User: Which surface of bL21, a protein of the bacterial large ribosomal subunit, does this nanobody cover?

Target: MYIVFEKDGFQYVADKGDVLKLQKIDVPEGEKIIIDKVLLLKDNDNVEIGKPYIEGVKLEAEVVEHGHDPTIIVYKYKRRKNYRRKKGHRQLYTRVKITNVLREE

Starting nanobody: EVQLVESGGGQVETGGSLRLSCQASGSTSSILIVAWFRQRPGKEREFVATILIRLGETTYGSSVKGRFTISRDNAKSTVYLQMNSLKPEDTAVYYCYAILRGSPSWGQGTQVTVSS

The two are predicted to dock like this:
């Protein structure tokens, strides 16, 4: 199933069962979240397309892990001559697994 | 507000090609997704293809996959549908549809007729 959804202003393309990196969500690992901004669902030739979002459709996702982007290196030791040379914002993320498509009414 | 104008429809023989255009005007930066739908005689509107404007990701209906290609030119605010290897069953009114952060928008449609 081909899914397009929006979360925190970003668009994502996924299949059901995919694991995705999203912006940090303050929900414990193993717990579920609801994604309520679904733009498009495609299951073979059955296509639903939003106006902008598909009414009565949500995604259920399970929080798999929390972390930070390993490409953003923050040197923690003061003995480094450039401890603050890379003062990039730490990009916190939450991995979620798309588990279900929920339909209401 | 966004207005969509389809063009490029017409009559073509089986096996021929046509290129449809969907030109957007107005608040075009609000467009998230552009899709083509078609309505064959006596049938409901059916999905043809989509393109995600920011990501460029595309998907197609199974009856047109491999024959049709959707593309975009963001500088011209235009989305194209290249239709190759046309068959009589491709005869329909083709509609452009835009998903916006506001109200969605439909074009008026362009007729495609594929003769035997």
């Amino acid at each position: 199933m081909y899914i397009v959804f929006e979360k925190d202003g970003f668009q994502y393309v996924a299949d059901k069962g995919d694991v995705l990196k999203l912006q940090k969500i303050d929900v414990p690992e193993g717990e579920k979240i609801i994604i309520d901004k679904v733009l498009l669902l495609k299951d073979n030739d059955n296509v639903e397309i939003g106006k902008p979002y598909i009414e009565g459709v949500k995604l259920e996702a399970e929080v798999v892990e929390h972390g930070h982007d390993p490409t953003i290196i923050v040197y923690k030791y003061k003995r480094r001559k450039n401890y603050r040379r890379k003062k990039g914002h730490r990009q916190l993320y939450t991995r979620v697994k798309i588990t279900n498509v929920l339909r209401e009414e | 507000e966004v207005q969509l104008v389809e063009s490029g429809g017409g009559q073509v023989e089986t096996g021929g090609s046509l290129r449809l255009s969907c030109q957007a005007s107005g608040s075009t930066s609000s467009i998230l997704i552009v899709a083509w739908f078609r309505q064959r005689p006596g049938k409901e509107r059916e999905f043809v293809a989509t393109i995600l404007i920011r990501l460029g990701e595309t998907t197609y209906g199974s009856s047109v996959k491999g024959r049709f290609t959707i593309s975009r030119d963001n500088a011209k605010s235009t989305v194209y549908l290249q239709m190759n290897s046309l068959k009589p069953e491709d005869t329909a009114v083709y509609y452009c549809y835009a998903i916006l952060r506001g109200s969605p928008s439909w074009g008026q449609g362009t007729q495609v007729t594929v003769s035997s």

Model: It covers a largely hydrophobic strand surface that includes the target's Tyr2, Val4, Val13, Leu39, Leu40, Val47 and Ile49. Around these lie its charged Glu6, Lys42 and Asp45 and a loop running from Gly50 to Tyr53. All structures and outcomes here are computed, and none comes from an assay. Numbering runs sequentially along each chain, not by an antibody scheme. Edits are always in the nanobody, and each design is compared with the baseline, the best design so far.

User: What does p.Thr50Asn/p.Leu100Phe do?

Model: This design is predicted to bind much more weakly. In the baseline, CDR2's Thr50 rests on the target's Leu40, while CDR3's Leu100 only grazes its Pro52. Asparagine may be too polar beside a leucine, but the design has no reliable pose to check that against.

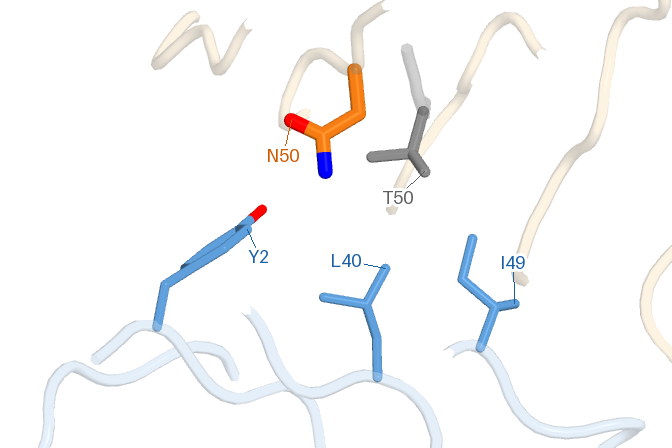
Close-up of p.Thr50Asn near the target's Tyr2, Leu40 and Ile49, with the old side chain gray, the new one orange and target residues blue. The close-ups each come from a single predicted structure, whose polar contacts are dashed; the text follows the consensus of the predictions, so the two can differ.

User: And p.Leu52Ala/p.Tyr97Ile?

Model: The pair is predicted to be strongly deleterious. CDR2's Leu52 covers the target's Val4, and CDR3's Tyr97 lies against its Ile49 and hydrogen-bonds to its Gly50 backbone. No dependable pose emerges, but alanine has less reach and isoleucine lacks a hydroxyl, so both sites could suffer.

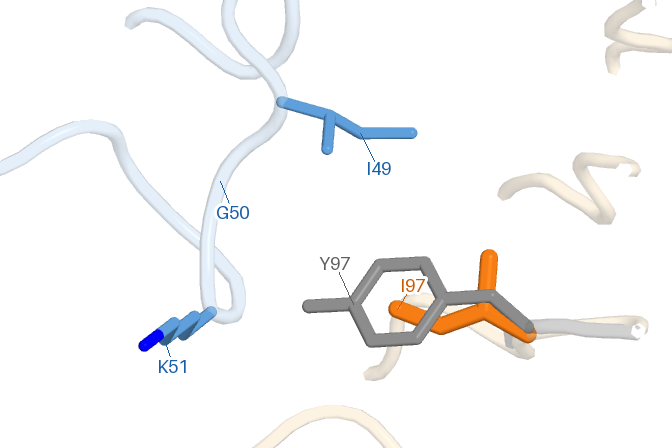
p.Tyr97Ile laid onto the baseline pose, with the target's Ile49, Gly50 and Lys51.

User: How does p.Leu55Phe/p.Gly102Ser fare?

Model: It is predicted to bind more weakly. CDR2's Leu55 only brushes the target's Gln11 and Val13, as CDR3's Gly102 does its Lys51 and Pro52. The new pose is uncertain, and such light contacts do not explain the loss.

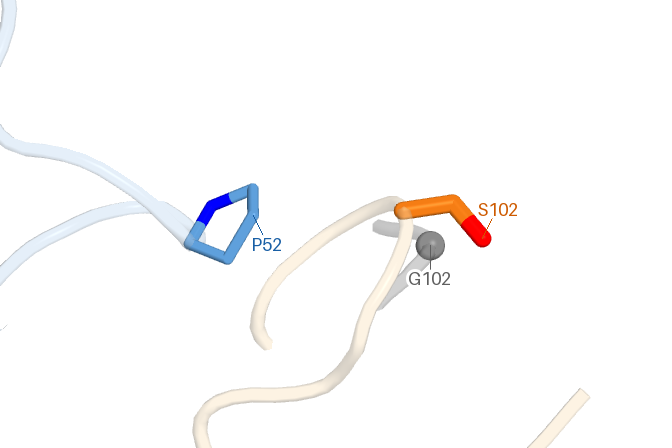
p.Gly102Ser placed on the baseline pose beside the target's Pro52.

User: What about p.Thr50Pro/p.Leu100Ile?

Model: These edits are predicted to be deleterious. Proline removes a backbone NH where Thr50 meets the target's Leu40, which might disturb the nanobody's strand. Isoleucine changes the branching of a residue that hardly reaches the target's Pro52. Without a trustworthy pose, neither can be singled out.

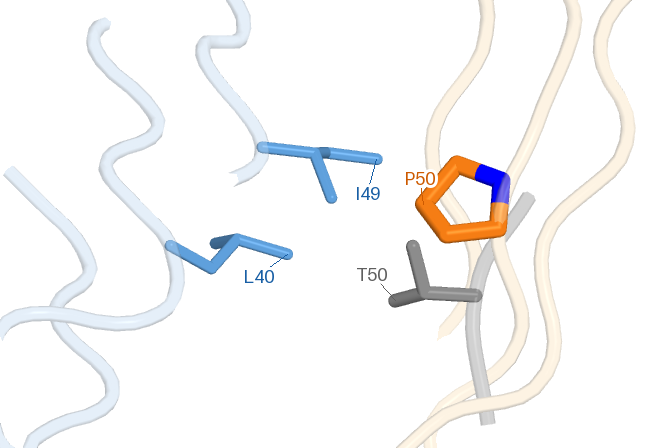
p.Thr50Pro with the target's Leu40 and Ile49.

User: What happens with p.Leu52Phe/p.Tyr97Gln?

Model: The design is predicted to bind far more weakly, and its placement is unresolved. Phenylalanine puts a broad ring against the target's Val4. Glutamine can still hydrogen-bond, but has no aromatic face for the target's Ile49. With smaller and larger replacements both faring poorly, Leu52 may be a close fit, although Tyr97 changes each time too.

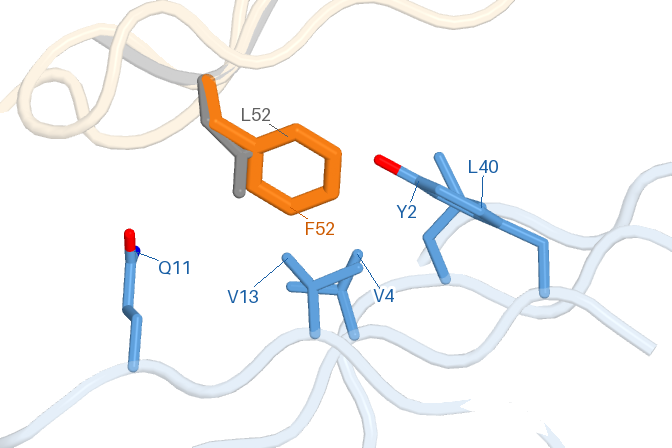
p.Leu52Phe overlaid on the baseline pose among the target's Tyr2, Val4, Gln11, Val13 and Leu40.

User: And p.Ile99Leu/p.Arg101Lys?

Model: This one is predicted to bind more weakly. In CDR3, Ile99 touches the target's Ile49 and Pro52, and Leu99 extends that to its Leu39, Gly50 and Lys51. However, Arg101's salt bridge to the target's Glu6 disappears, with Lys101 merely skimming its Pro52. Arginine's longer reach and broad guanidinium group may matter more than the added packing.

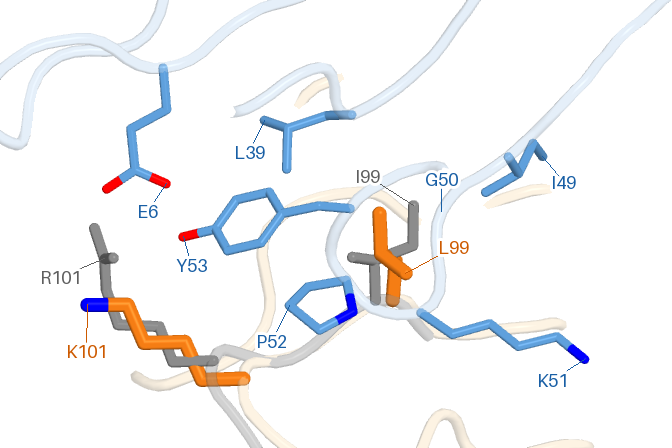
p.Ile99Leu/p.Arg101Lys with the target's Glu6, Leu39 and Ile49 through Tyr53.

User: What comes of p.Leu32Val/p.Gly102Leu?

Model: The combination is predicted to be highly deleterious. CDR1's Leu32, at the fringe of the target's Gln11 and Leu39, becomes shorter, while position 102 gains bulk near its Lys51 and Pro52. Loop shape may be affected, but no credible pose is available to show the cause.

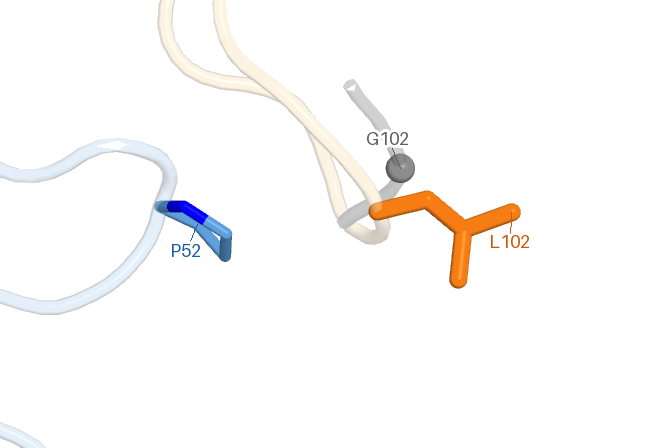
p.Gly102Leu set on the baseline pose near the target's Pro52.

User: How about p.Ile33Trp/p.Leu55Phe?

Model: It is predicted to bind more weakly. CDR1's Ile33 sits against the target's Leu39, where tryptophan may be too large, though the new pose is unreliable. Phe55, near the target's Gln11 and Val13, also appears in an earlier unfavorable pair and could contribute.

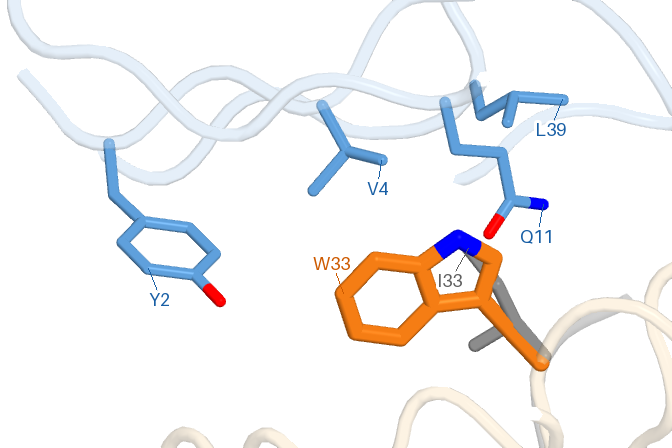
p.Ile33Trp superimposed on the baseline pose, with the target's Tyr2, Val4, Gln11 and Leu39.

User: And p.Leu32His/p.Arg101Leu?

Model: The nanobody is predicted to bind much more weakly, with no well-defined pose. Leucine cannot replace Arg101's salt bridge to the target's Glu6, which is a plausible cost. Histidine also brings polarity to a position that lightly touches the target's Gln11 and Leu39.

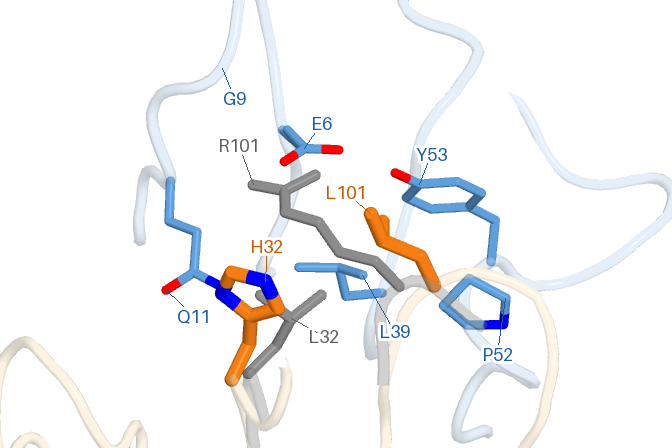
p.Leu32His/p.Arg101Leu on the baseline pose, with the target's Glu6, Gly9, Gln11, Leu39, Pro52 and Tyr53.

User: What does p.Ile99Val/p.Ser103Asn do?

Model: This design is predicted to bind much more tightly, and it becomes the baseline. The smaller Val99 keeps the target's Pro52 but leaves its Ile49, as does Tyr97. Meanwhile, the nanobody's Ile33 gains packing on the target's Leu40, and Arg101 a hydrogen bond to its Tyr53. Neither serine nor asparagine at 103 steadily touches the target. CDR3 may settle more comfortably, but the credit cannot be assigned to either edit alone.

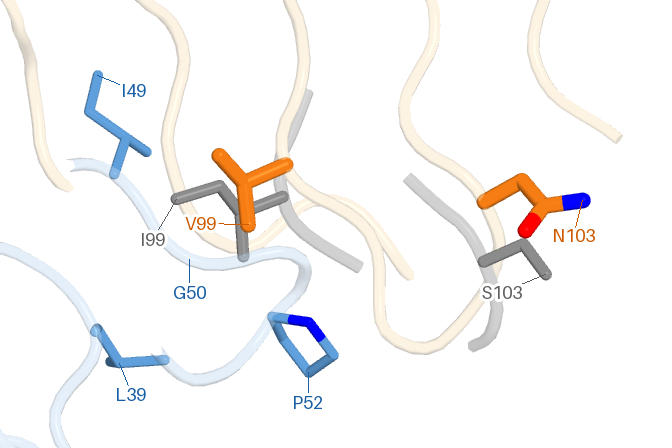
p.Ile99Val/p.Ser103Asn with the target's Leu39, Ile49, Gly50 and Pro52.

User: What about p.Ala35Met/p.Leu100Met?

Model: The edits are predicted to be strongly deleterious. CDR1's Ala35 just reaches the target's Ile49, and Leu100 skirts its Lys51 and Pro52. A long methionine at 35 might crowd the interface, though the pose is too uncertain to tell.

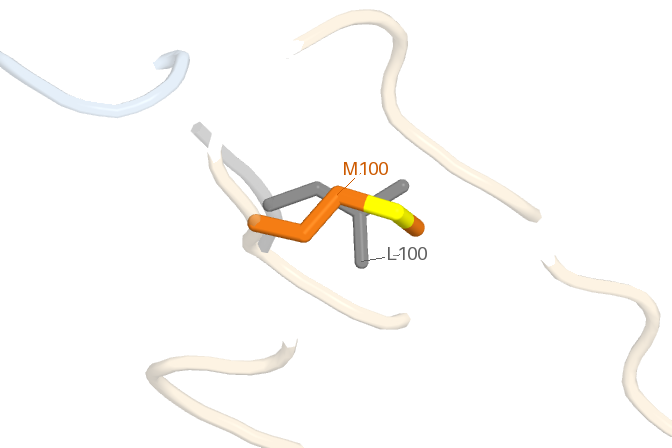
p.Leu100Met laid onto the baseline pose, with no target residue close enough to draw.

User: And p.Leu100Tyr/p.Gly102Phe?

Model: This design is predicted to bind far more weakly. Neither ring finds much to hold: Tyr100 grazes the target's Pro52, and Phe102 its Lys51 and Pro52, much like the old residues. Tyr97 even regains the target's Ile49, so the contacts leave the large drop unexplained.

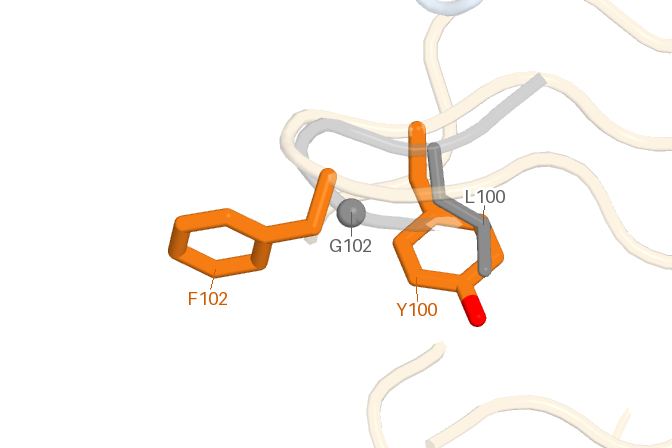
p.Leu100Tyr/p.Gly102Phe, with no target residue near enough to show.

User: How does p.Ile33Val/p.Thr58Asn turn out?

Model: It is predicted to be highly deleterious. Ile33 leans on the target's Leu40 in this baseline, while CDR2's Thr58 scarcely meets its Tyr2. No firm pose results, but valine may fall short where tryptophan may be too big, suggesting that position 33 is sensitive to size.

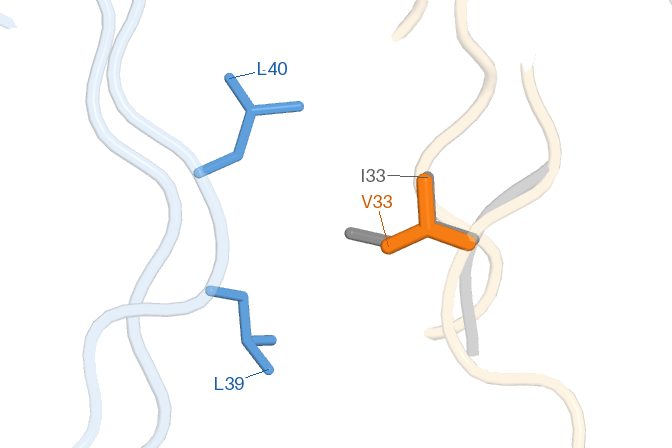
p.Ile33Val placed on the baseline pose beside the target's Leu39 and Leu40.

User: What happens with p.Thr58Glu/p.Arg101Trp?

Model: The design is predicted to bind much more weakly. Glu58 gives up threonine's faint touch on the target's Tyr2. Trp101 lies against the target's Pro52 and Tyr53, and Val99 picks up its Ile49, but arginine's salt bridge to Glu6 and hydrogen bond to Tyr53 are gone. Once more, extra packing seems a poor substitute for the charge pair.

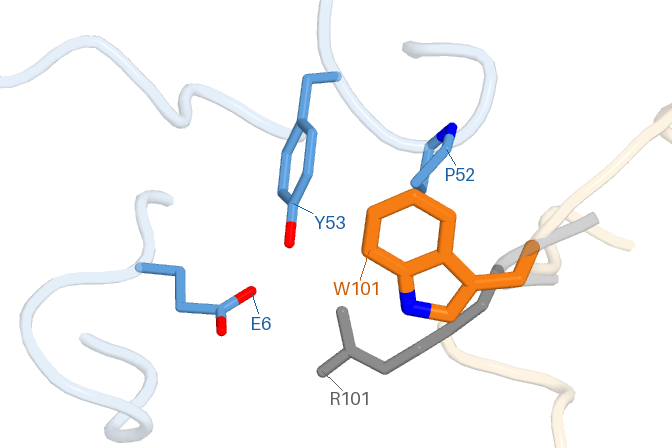
p.Arg101Trp with the target's Glu6, Pro52 and Tyr53.

User: And p.Gly102Pro/p.Pro104Ser?

Model: The pair is predicted to be beneficial and is carried into the baseline. Pro102 only brushes the target's Lys51 and Pro52, and Ser104 rests on its Lys51 as proline did. Elsewhere, Tyr97 engages the target's Ile49 and Gly50 backbone, and Ile33 shifts from its Leu40 to Leu39. The nanobody's Thr50 loses the target's Leu40, and Arg101 its bond to Tyr53. Moving the proline may favor a better CDR3 shape, since proline restricts the backbone in a way that serine, leucine and phenylalanine at 102 do not.

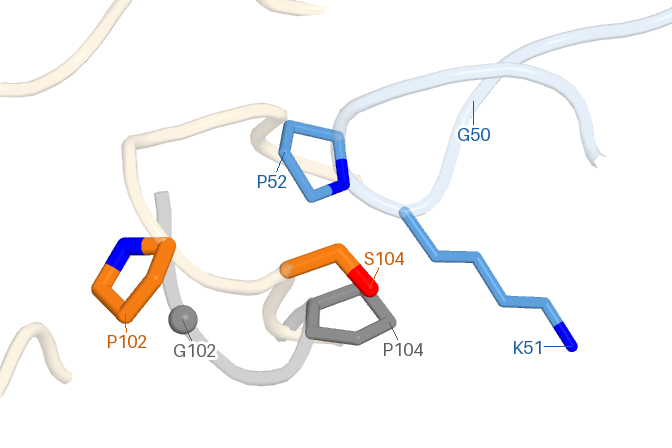
p.Gly102Pro/p.Pro104Ser with the target's Gly50, Lys51 and Pro52.

User: What about p.Leu52Lys/p.Leu100Ile?

Model: It is predicted to bind far more weakly, with no convincing pose. Lysine brings a charge to where Leu52 covers the target's hydrophobic Val4, which is probably costly. Ile100, replacing a residue at the edge of the target's Pro52, may share the blame.

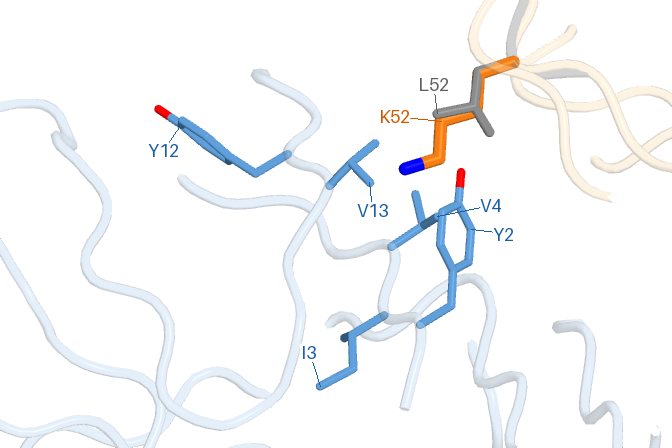
p.Leu52Lys overlaid on the baseline pose, with the target's Tyr2, Ile3, Val4, Tyr12 and Val13.

User: And p.Leu55Ile/p.Thr59Val?

Model: These edits are predicted to be deleterious. Both CDR2 positions keep their partners, the target's Gln11 for 55 and its Tyr2 and Lys42 for 59. The nanobody's Glu57 gains a hydrogen bond to Tyr2, but framework Phe47 loses its packing on Lys42, and Tyr60 its backbone hydrogen bond to that lysine. A loosened hold around the target's Lys42 may account for the decline.

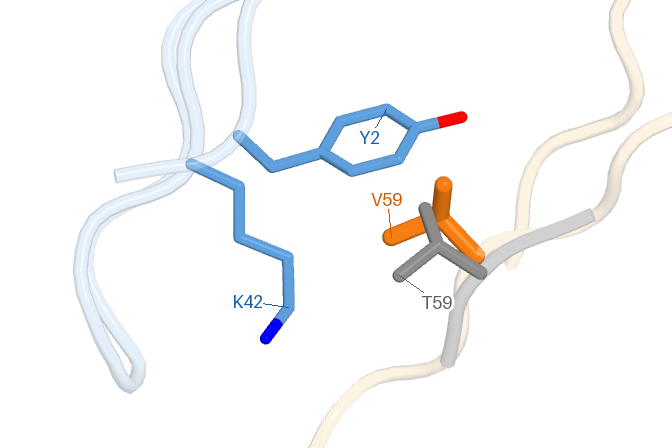
p.Thr59Val with the target's Tyr2 and Lys42.

User: Which design is best overall?

Model: The one carrying p.Ile99Val/p.Gly102Pro/p.Ser103Asn/p.Pro104Ser, all in CDR3. It is predicted to bind much more tightly than the start, with moderate confidence in the modelled interface.

Final nanobody: EVQLVESGGGQVETGGSLRLSCQASGSTSSILIVAWFRQRPGKEREFVATILIRLGETTYGSSVKGRFTISRDNAKSTVYLQMNSLKPEDTAVYYCYAVLRPNSSWGQGTQVTVSS

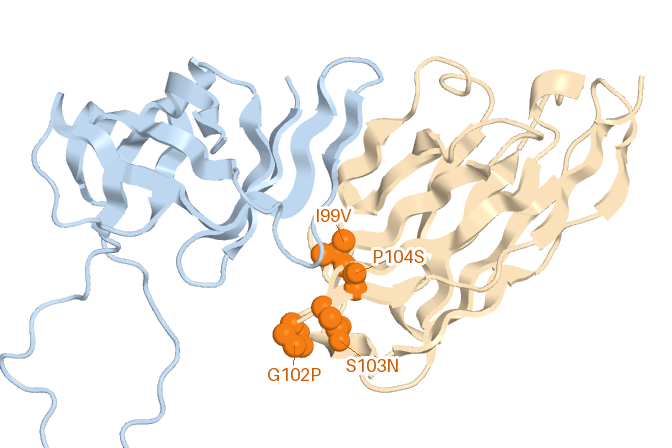
The whole final complex, with the target pale blue, the nanobody pale orange and side chains that differ from the start as orange spheres.

User: What does this target want from a binder?

Model: The predictions favor medium-sized aliphatic side chains over the strands: the nanobody's Leu32 and Ile33 on the target's Leu39, Leu52 on its Val4, and Leu55 on its Gln11. Aromatic Phe37 and Tyr97 meet the target's Ile49, with Tyr97's hydroxyl suited to bonding its Gly50 backbone, while Phe47 covers its Lys42 and Val47.

At the polar rim, they favor arginine at 101 for the target's Glu6. The nanobody's Thr59 and Tyr60 hold the target's Lys42, and Ser62 hydrogen-bonds to its Asp45. Along the target's Ile49 to Pro52, the preferred CDR3 combines a compact Val99 with Pro102, Asn103 and Ser104.

Because the edits come in pairs, individual rules remain inferences. Still, the predictions argue against replacing Arg101 or Tyr97, resizing Ile33 or Leu52, putting charge against the target's Val4, or adding aromatic bulk at 100 and 102.